# Reading the interface between a minibinder and a glycosyltransferase

The target is a glycosyltransferase, or possibly one domain of it.

Target sequence: MQRIIYVAGVNRKHLAEHADGVPFWLLSATLLRKYPSWLDGRLKGRKVRWDPGTFSEDAISYPRYRSYIDRYVRSSDDYLQYDEIGDAEATAWYLQDMRRRGYAPIPVMQGNMHYLLRTEPLVAVGGLVRMSKDARRRYLDELFYDHRPASQIHLLGMLNPEWFAPYEQARYGDNTSWIPRDEWNRRKTIEAWLKEYGDQWIEFIPRELVQMAMGF

Starting binder: SLQERIYRALDILIKKTLAGEKFTEDELALLAALKDAVFNTKEVDDKDFMFFAEEAVWLFLLSAASTSESALRFARRMVRRIYNDLKEDRENQ

Folding the sequences together gives this model.
Amino acid sequence: MQRIIYVAGVNRKHLAEHADGVPFWLLSATLLRKYPSWLDGRLKGRKVRWDPGTFSEDAISYPRYRSYIDRYVRSSDDYLQYDEIGDAEATAWYLQDMRRRGYAPIPVMQGNMHYLLRTEPLVAVGGLVRMSKDARRRYLDELFYDHRPASQIHLLGMLNPEWFAPYEQARYGDNTSWIPRDEWNRRKTIEAWLKEYGDQWIEFIPRELVQMAMGF
Amino acid sequence: SLQERIYRALDILIKKTLAGEKFTEDELALLAALKDAVFNTKEVDDKDFMFFAEEAVWLFLLSAASTSESALRFARRMVRRIYNDLKEDRENQ
């Protein structure tokens, strides 16, 4: 099965330049805050998945996120629901409220929201990064083997093929490990990232489609 | 302007909510007036501001009506996010 990685963490112009060769971007409304002027010319020909970024104490508000969607989400893009990490009741409420208002967000599953796995074409799963490897393996085994999703699944914050290979419906991931944030090589450039992971499981949009979009 | 009066009322009730304090009778009266203004006015054309005001009013009502500690913590957290966004927008005008 083909799997798609979104580059996450593009919140500055120089990072956008480094990520230029990747057609799938996960953009955080919280990390961007104000929609930056340098971003407009860089979205043509890309698939963008919008994220509210509610993992931060300084996350944007729910109405700000709705304003972002109203103003900046293109017909070719999609977006995650506004969620509250660690609060399944609030997360379920936001999904219902967004739908009542006419939005079509990707649900973010938490707690007992397993019914989404049968009704939705795409479901995002969060909270994985903070789990130990053993807890994460048990959680994903339960999710995929016991609940057996009909949905395609986006594993939020996941890149390593070990979290995808056992699970047919685990189609999407995202990560910030490509960002060269310090001089100690804790993060990798896009090229090093593709060299380490790219021939194991990652597929990108054909380069000719990317080149057709780059002239905007 | 009506928008400035709404903003001042929001600021009072937000600060009280963030402090974790119960609304006084005067503040409950202010909330009732704010709710009426926010949901019935056509005089404010700043759509983003009205999005913030509507959500804040619902969170104030939750905070005033609930005895659940988890609901009150949720309300304070969400109100803080709204306040930060409101202040940011106001500072950029």
């Amino acid at each position: 099965m083909q799997r798609i990685i979104y580059v996450a963490g593009v919140n500055r112009k120089h990072l956008a330049e480094h990520a230029d060769g990747v057609p799938f971007w996960l953009l955080s409304a919280t990390l961007l805050r104000k929609y930056p002027s340098w971003l407009d010319g860089r979205l043509k020909g890309r698939k963008v998945r919008w994220d509210p970024g509610t993992f931060s104490e300084d996350a944007i508000s729910y109405p700000r996120y709705r304003s972002y969607i109203d103003r900046y989400v293109r017909s070719s893009d999609d977006y995650l629901q506004y969620d509250e990490i660690g609060d399944a009741e609030a997360t379920a409420w936001y999904l219902q409220d967004m739908r009542r208002r006419g939005y079509a967000p990707i649900p973010v599953m938490q707690g007992n929201m397993h019914y989404l796995l049968r009704t939705e074409p795409l479901v995002a799963v969060g909270g994985l990064v903070r789990m130990s490897k053993d807890a994460r393996r048990r959680y994903l085994d339960e999710l995929f083997y016991d609940h057996r999703p009909a949905s395609q699944i986006h594993l939020l914050g996941m890149l390593n093929p070990e979290w995808f290979a056992p699970y047919e419906q685990a189609r999407y991931g995202d990560n910030t490990s490509w960002i060269p944030r310090d001089e100690w090589n804790r993060r990798k450039t896009i090229e090093a990232w593709l060299k380490e992971y790219g021939d194991q499981w990652i597929e990108f949009i054909p380069r000719e489609l990317v080149q057709m979009a780059m002239g905007f | 302007s009506l928008q400035e009066r709404i903003y001042r009322a929001l600021d009072i009730l937000i600060k009280k909510t963030l402090a974790g304090e119960k609304f006084t009778e005067d503040e409950l009266a202010l909330l009732a007036a704010l709710k009426d203004a926010v949901f019935n006015t056509k005089e404010v054309d700043d759509k983003d501001f009205m999005f913030f005001a509507e959500e804040a009013v619902w969170l104030f009502l939750l905070s005033a009506a609930s005895t659940s500690e988890s609901a009150l913590r949720f309300a304070r957290r969400m109100v803080r996010r709204i306040y930060n966004d409101l202040k940011e927008d106001r500072e950029n005008q």

All structures and binding outcomes here are computed predictions, not measurements.

## Helix 4's charged residues and helix 3's aromatic rings

The first candidate is Arg77His/Glu88Leu, on the binder's helix 4. Arg77 forms a salt bridge with target Glu84, and Glu88 rests against target Lys34. The pair appears detrimental to predicted binding, so the starting design stays. No reliable bound structure emerges, but histidine, shorter and mostly neutral, probably cannot maintain the bridge.

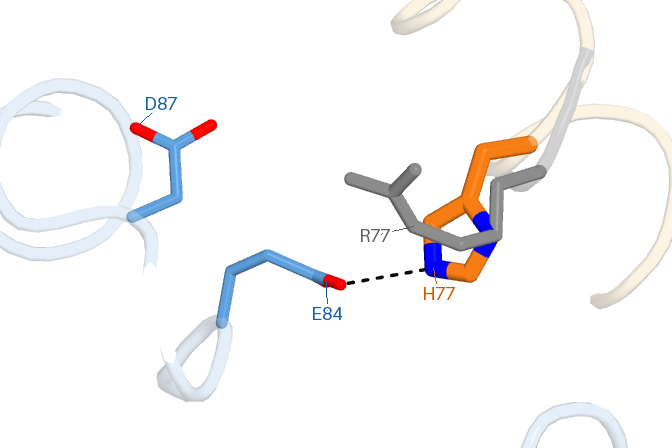
Arg77His near target Glu84 and Asp87, with the old side chain gray, the new one orange and target residues blue. Only one of the repeated predictions is pictured each time, with dashes for its possible hydrogen bonds; some don't hold up in repeat predictions, and the text doesn't count them.

Phe51Trp/Asp85Leu changes both helices. Phe51, on helix 3, lies against target Arg66, while Asp85 touches target Arg64 and hydrogen-bonds to the backbone and side chain of Ser61. This variant is predicted to bind far less tightly than the start. Leucine cannot make those hydrogen bonds and tryptophan may crowd its neighbours; either could be responsible.

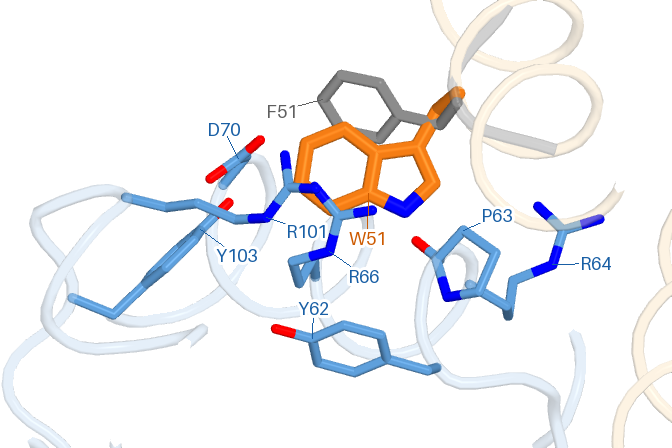
Phe51Trp, overlaid on the earlier pose, with target Pro63, Arg66 and Asp70.

The binder is next altered by Arg77Ala alone, at the residue bridging to target Glu84. Its modelled grip is greatly loosened. Alanine has neither charge nor reach, which suggests that a long, positive side chain matters beside this acidic part of the target.

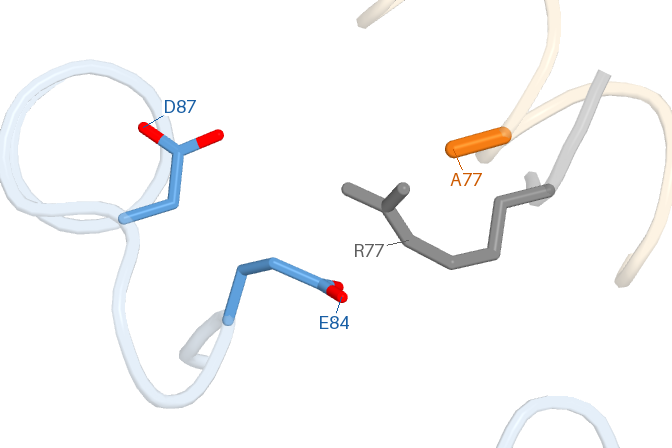
Arg77Ala with target Glu84 and Asp87.

Glu88His replaces the glutamate lying against target Lys34. With it in place, predicted binding falls. The complex cannot be modelled confidently, but an acid plausibly suits the target's basic Arg33 and Lys34 better than histidine does.

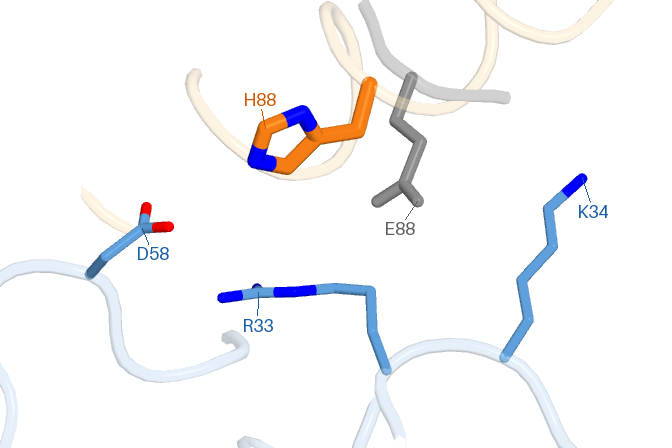
Glu88His with target Arg33, Lys34 and Asp58.

Arg77Lys/Arg81Pro changes two arginines that both pair with target Glu84. Arg81 also lies along target Ala59, Ile60 and Ser61 and hydrogen-bonds to Tyr82. The calculation suggests much poorer binding. Lysine keeps its charge, so proline is the likelier cause: it lacks a backbone amide hydrogen and tends to disrupt helices.

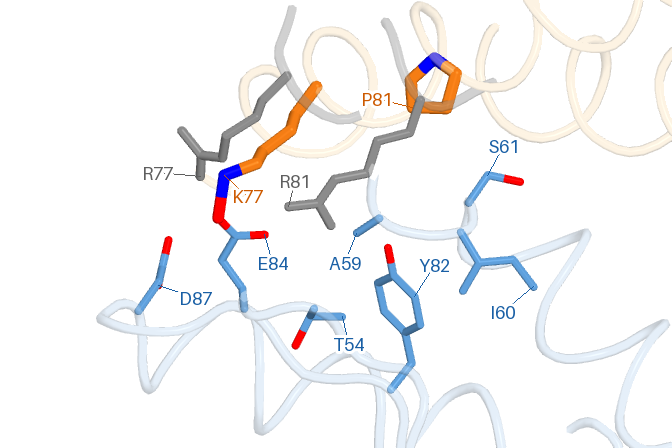
Arg77Lys/Arg81Pro with target Ser61, Tyr82, Glu84 and Asp87.

Phe52Val shrinks a helix 3 residue that contacts target Pro63 and Arg64. In the prediction, it appears strongly detrimental to binding. Valine may be too short to reach the proline, and its branching near the backbone is unfavorable in a helix.

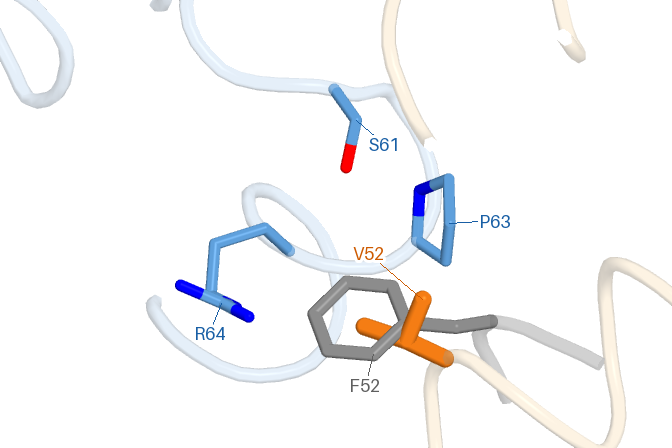
Phe52Val with target Ser61, Pro63 and Arg64.

Phe52Met replaces the same ring against target Pro63 and Arg64. Taken alone, this variant is predicted to bind far more tightly than the start, and it becomes the best design so far. Met52 touches only Pro63, while binder Glu55 gains a salt bridge to target Arg66, and binder Arg77 settles against target Glu84 and bridges to Asp87. A long, flexible, nonpolar chain may preserve the proline contact while letting both helices seat better.

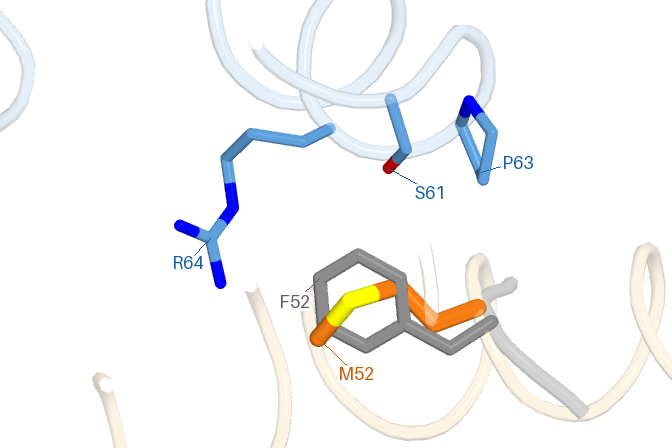
Phe52Met with target Ser61, Pro63 and Arg64.

## The surface around target Tyr62 and Pro63

The Met52 binder is now altered by Met52Trp/Glu55Gln. Met52 touches target Pro63; Glu55 lies against target Tyr62 and Pro63 and pairs with Arg66 and Arg101. The computed grip is sharply loosened. Tryptophan may be too bulky here, and neutral glutamine cannot form salt bridges, though the two effects cannot be separated.

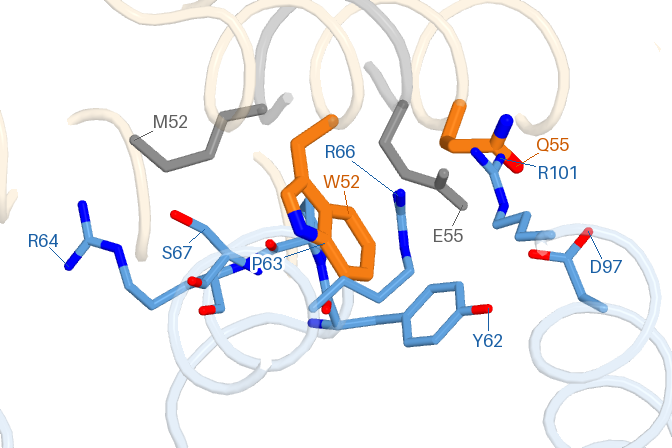
Met52Trp/Glu55Gln, overlaid on the earlier pose, with target Pro63, Arg66 and Arg101.

Met78Tyr changes a helix 4 residue nestled among target Ser61, Tyr62, Tyr82 and Tyr94. With it in place, predicted binding falls steeply. The tyrosine keeps Tyr62 and Tyr94 but trades the other partners for target Pro63 and Trp93, and binder Phe51 loses contact with target Ser67. The rigid ring may shift the binder where methionine could adapt.

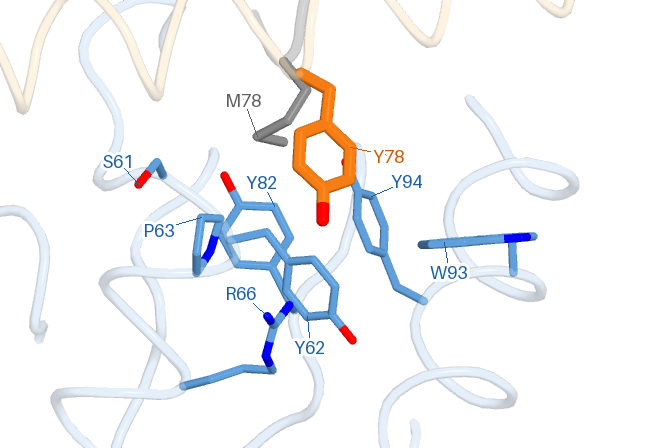
Met78Tyr with target Tyr62, Pro63, Tyr82, Trp93 and Tyr94.

Arg77Met/Ile82Tyr replaces the arginine now bridging to target Glu84 and Asp87, along with an isoleucine touching target Pro63. Modelling suggests much poorer binding and gives no dependable placement. Methionine offers length without charge, and tyrosine may overfill the space beside the proline.

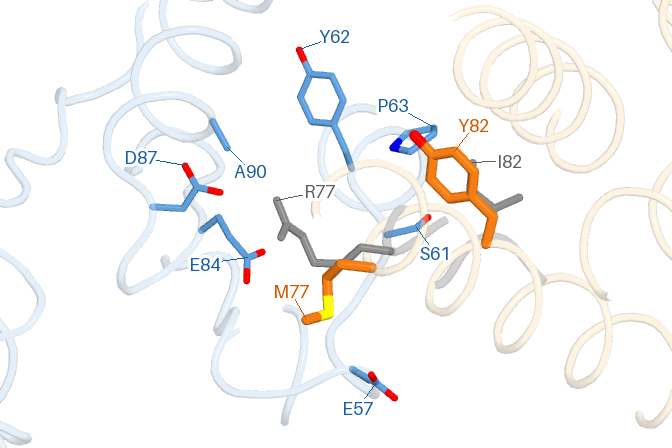
Arg77Met/Ile82Tyr with target Pro63, Glu84 and Asp87.

Phe51Gln/Asp85Tyr revisits the ring lying on target Arg66 and Ser67 and the aspartate hydrogen-bonded to target Ser61. The combination appears highly detrimental to predicted binding. Glutamine gives up a broad nonpolar face, and tyrosine is unlikely to reproduce aspartate's compact hydrogen bonding. Once again, neither position is tested by itself.

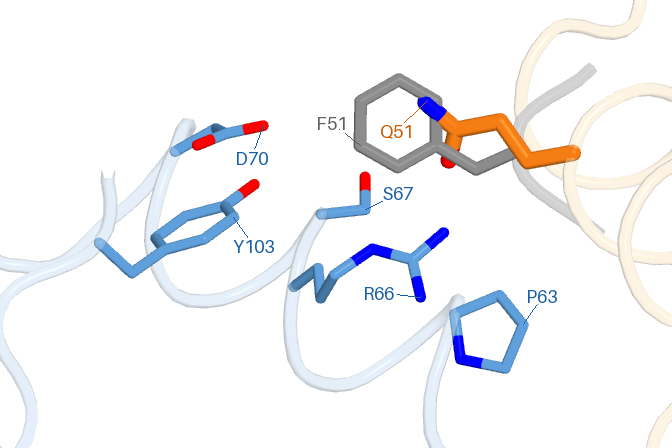
Phe51Gln with target Pro63, Arg66 and Ser67.

## Helix 3 and the target's arginines

In Asp48Gln/Met52Asp, the outgoing aspartate hydrogen-bonds to target Ser67 and pairs with Arg71, and the methionine touches target Pro63. By prediction, this variant may well bind far less tightly than the best design so far. It removes a charge from beside an arginine and puts one against a nonpolar ring, both probably costly.

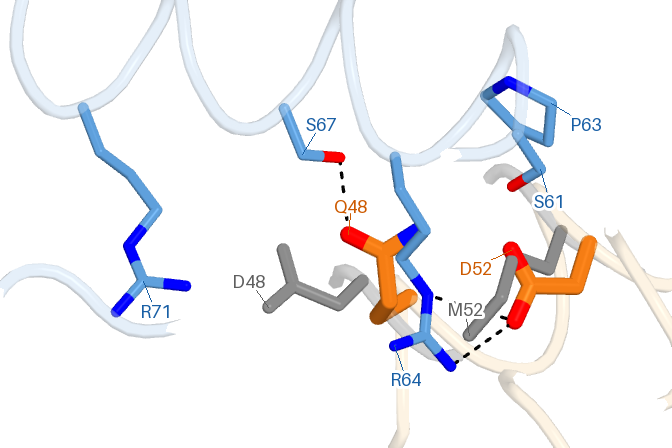
Asp48Gln/Met52Asp with target Pro63, Arg64, Ser67 and Arg71.

The binder is then altered by Asp48Tyr/Ile82Val, affecting the same aspartate and the isoleucine on target Pro63. Its expected grip is much weakened. Tyrosine cannot replace the salt bridge to target Arg71, and the smaller valine may cover the proline less well.

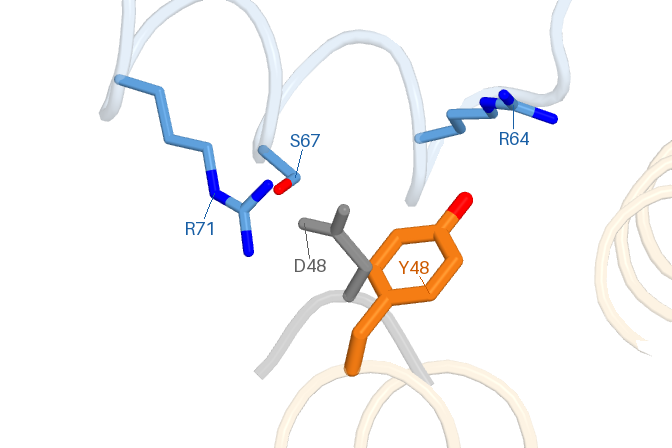
Asp48Tyr with target Arg64, Ser67 and Arg71.

Asp48Val/Glu55Val replaces two acids that between them pair with target Arg66, Arg71 and Arg101. With both valines in place, computed binding drops a long way. Helix 3 presumably no longer complements this positively charged surface.

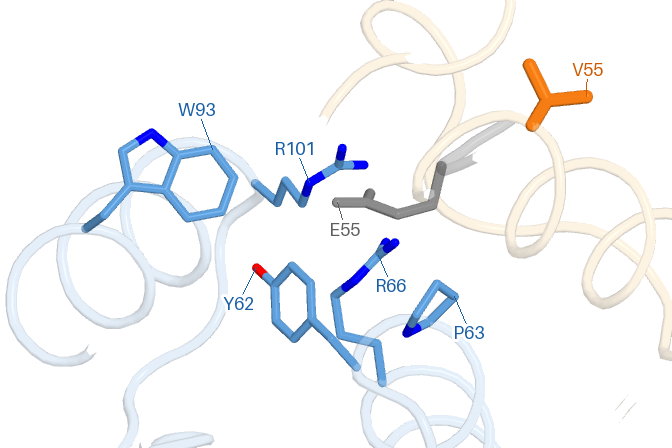
Glu55Val with target Tyr62, Pro63, Arg66 and Arg101.

Asp48Gln now comes alone, at the residue holding target Ser67 and Arg71. The calculation suggests much poorer binding, so the Phe52Met design remains the best so far. The new contacts are uncertain, but glutamine can still hydrogen-bond, which points to aspartate's charge or shorter length as the important feature.

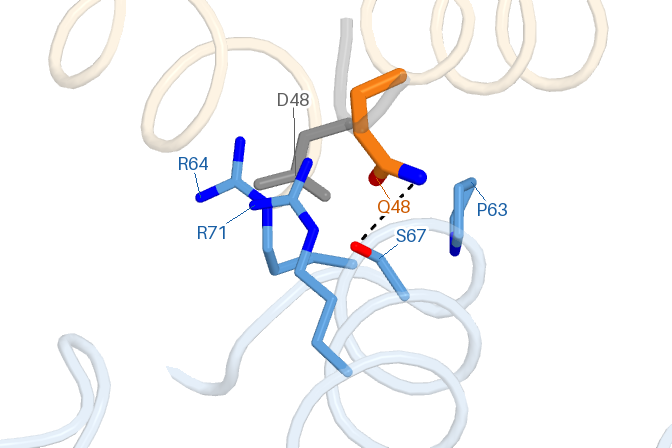
Asp48Gln with target Pro63, Arg64, Ser67 and Arg71.

## The charged flanks and target Trp93

Ser70Arg/Arg81Lys lies on helix 4. Ser70 has no lasting contact with the target, while Arg81 touches target Ala59 and Ser61, hydrogen-bonds to Tyr82 and pairs with Glu84. The combination appears beneficial to predicted binding and is carried forward.

Binder Arg70 forms salt bridges with target Asp87 and Glu89, and Lys81 retains the Ser61 and Tyr82 contacts. Elsewhere, binder Asp48 pairs with target Arg64, Phe51 reaches target Pro63, and Met78 leaves target Ser61 and Tyr82 for Trp93. Added positive charge beside the acidic patch is a plausible reason, although neither replacement is isolated.

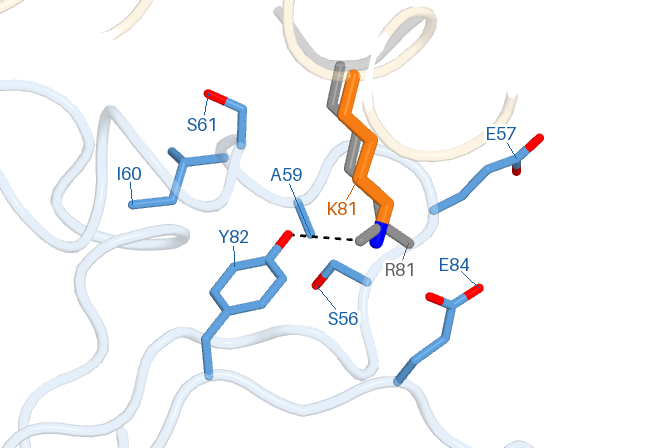
Arg81Lys with target Ala59, Ser61, Tyr82 and Glu84.

Glu55Asp/Trp58Phe shortens two helix 3 side chains. Glu55 touches target Pro63 and pairs with Arg66 and Arg101, but also sits near the like-charged target Asp97; Trp58 has no consistent partner. This variant is predicted to bind more tightly than the best design so far, and takes its place. Asp55 keeps the proline contact and both bridges without the close approach to Asp97, and Phe58 meets target Trp93. Reduced repulsion, added aromatic packing or both may explain the gain.

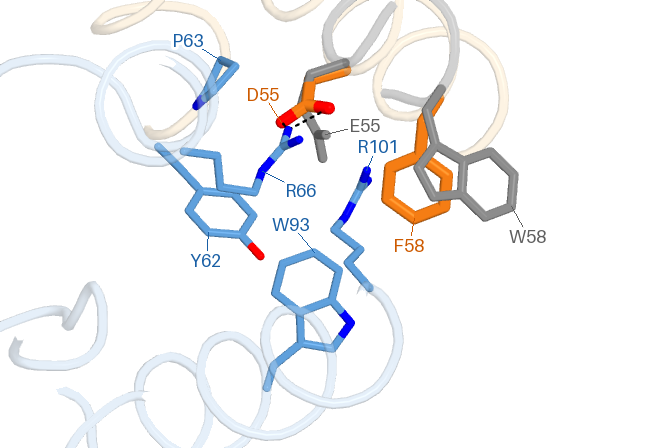
Glu55Asp/Trp58Phe with target Pro63, Arg66, Trp93 and Arg101.

This binder is altered by Lys47His/Asp48Gln. Lys47 only grazes target Arg71, whereas Asp48 pairs with target Arg64 and Arg71 and hydrogen-bonds to Ser67. The modelled grip is loosened, and the pair is dropped. His47 finds no stable partner and Gln48 merely rests on Ser67. The lost aspartate interactions probably outweigh a bridge that binder Arg70 regains with target Asp87.

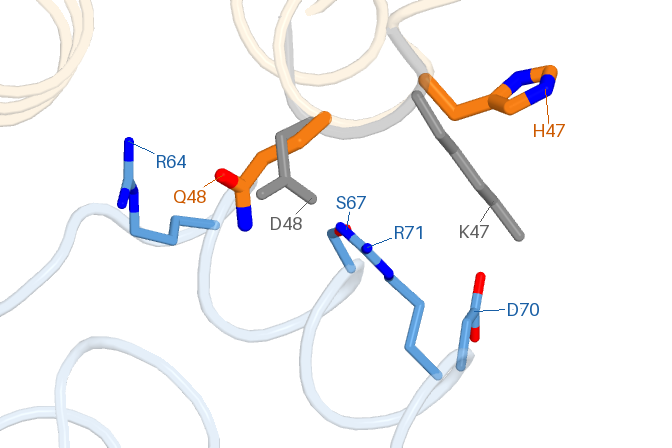
Lys47His/Asp48Gln with target Arg64, Ser67, Asp70 and Arg71.

## The whole interface

The best design overall carries Phe52Met/Glu55Asp/Trp58Phe/Ser70Arg/Arg81Lys. It is predicted to bind far better than the start, through a confidently modelled interface.

Final binder: SLQERIYRALDILIKKTLAGEKFTEDELALLAALKDAVFNTKEVDDKDFMFMAEDAVFLFLLSAASTSERALRFARRMVRKIYNDLKEDRENQ

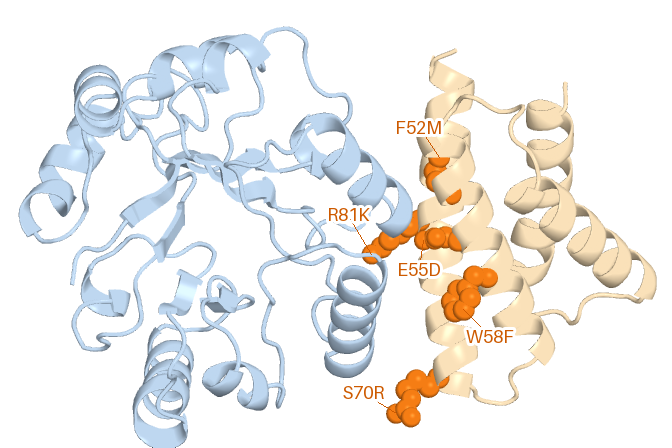
The final complex, with the target pale blue, the binder pale orange and side chains that differ from the start as orange spheres.

The predictions favor a nonpolar centre with carefully sized side chains. Binder Phe51, Met52 and Ile82 surround target Pro63, while binder Phe58, Phe74 and Met78 cover target Trp93 and its neighbours. Single replacements support methionine over phenylalanine or valine at position 52, and over tyrosine at 78.

Around that centre, they favor complementary charges. The binder's Asp48 faces target Arg64 and Arg71, its Asp55 faces Arg66 and Arg101, its Glu88 faces Arg33, and its Asp89 faces Arg64. Long basic side chains at binder positions 70, 77 and 81 meet target Glu84, Asp87 and Glu89, and binder Asp85 supplies hydrogen bonds to target Ser61. Among these, the evidence is most direct for Asp48, Arg77 and Glu88, each replaced alone.

The predictions argue against neutralizing those charges or putting a short, branched residue at position 52. Less directly, because the replacements come in pairs, they also disfavor proline within helix 4, and larger rings or an acid at the nonpolar positions around target Pro63.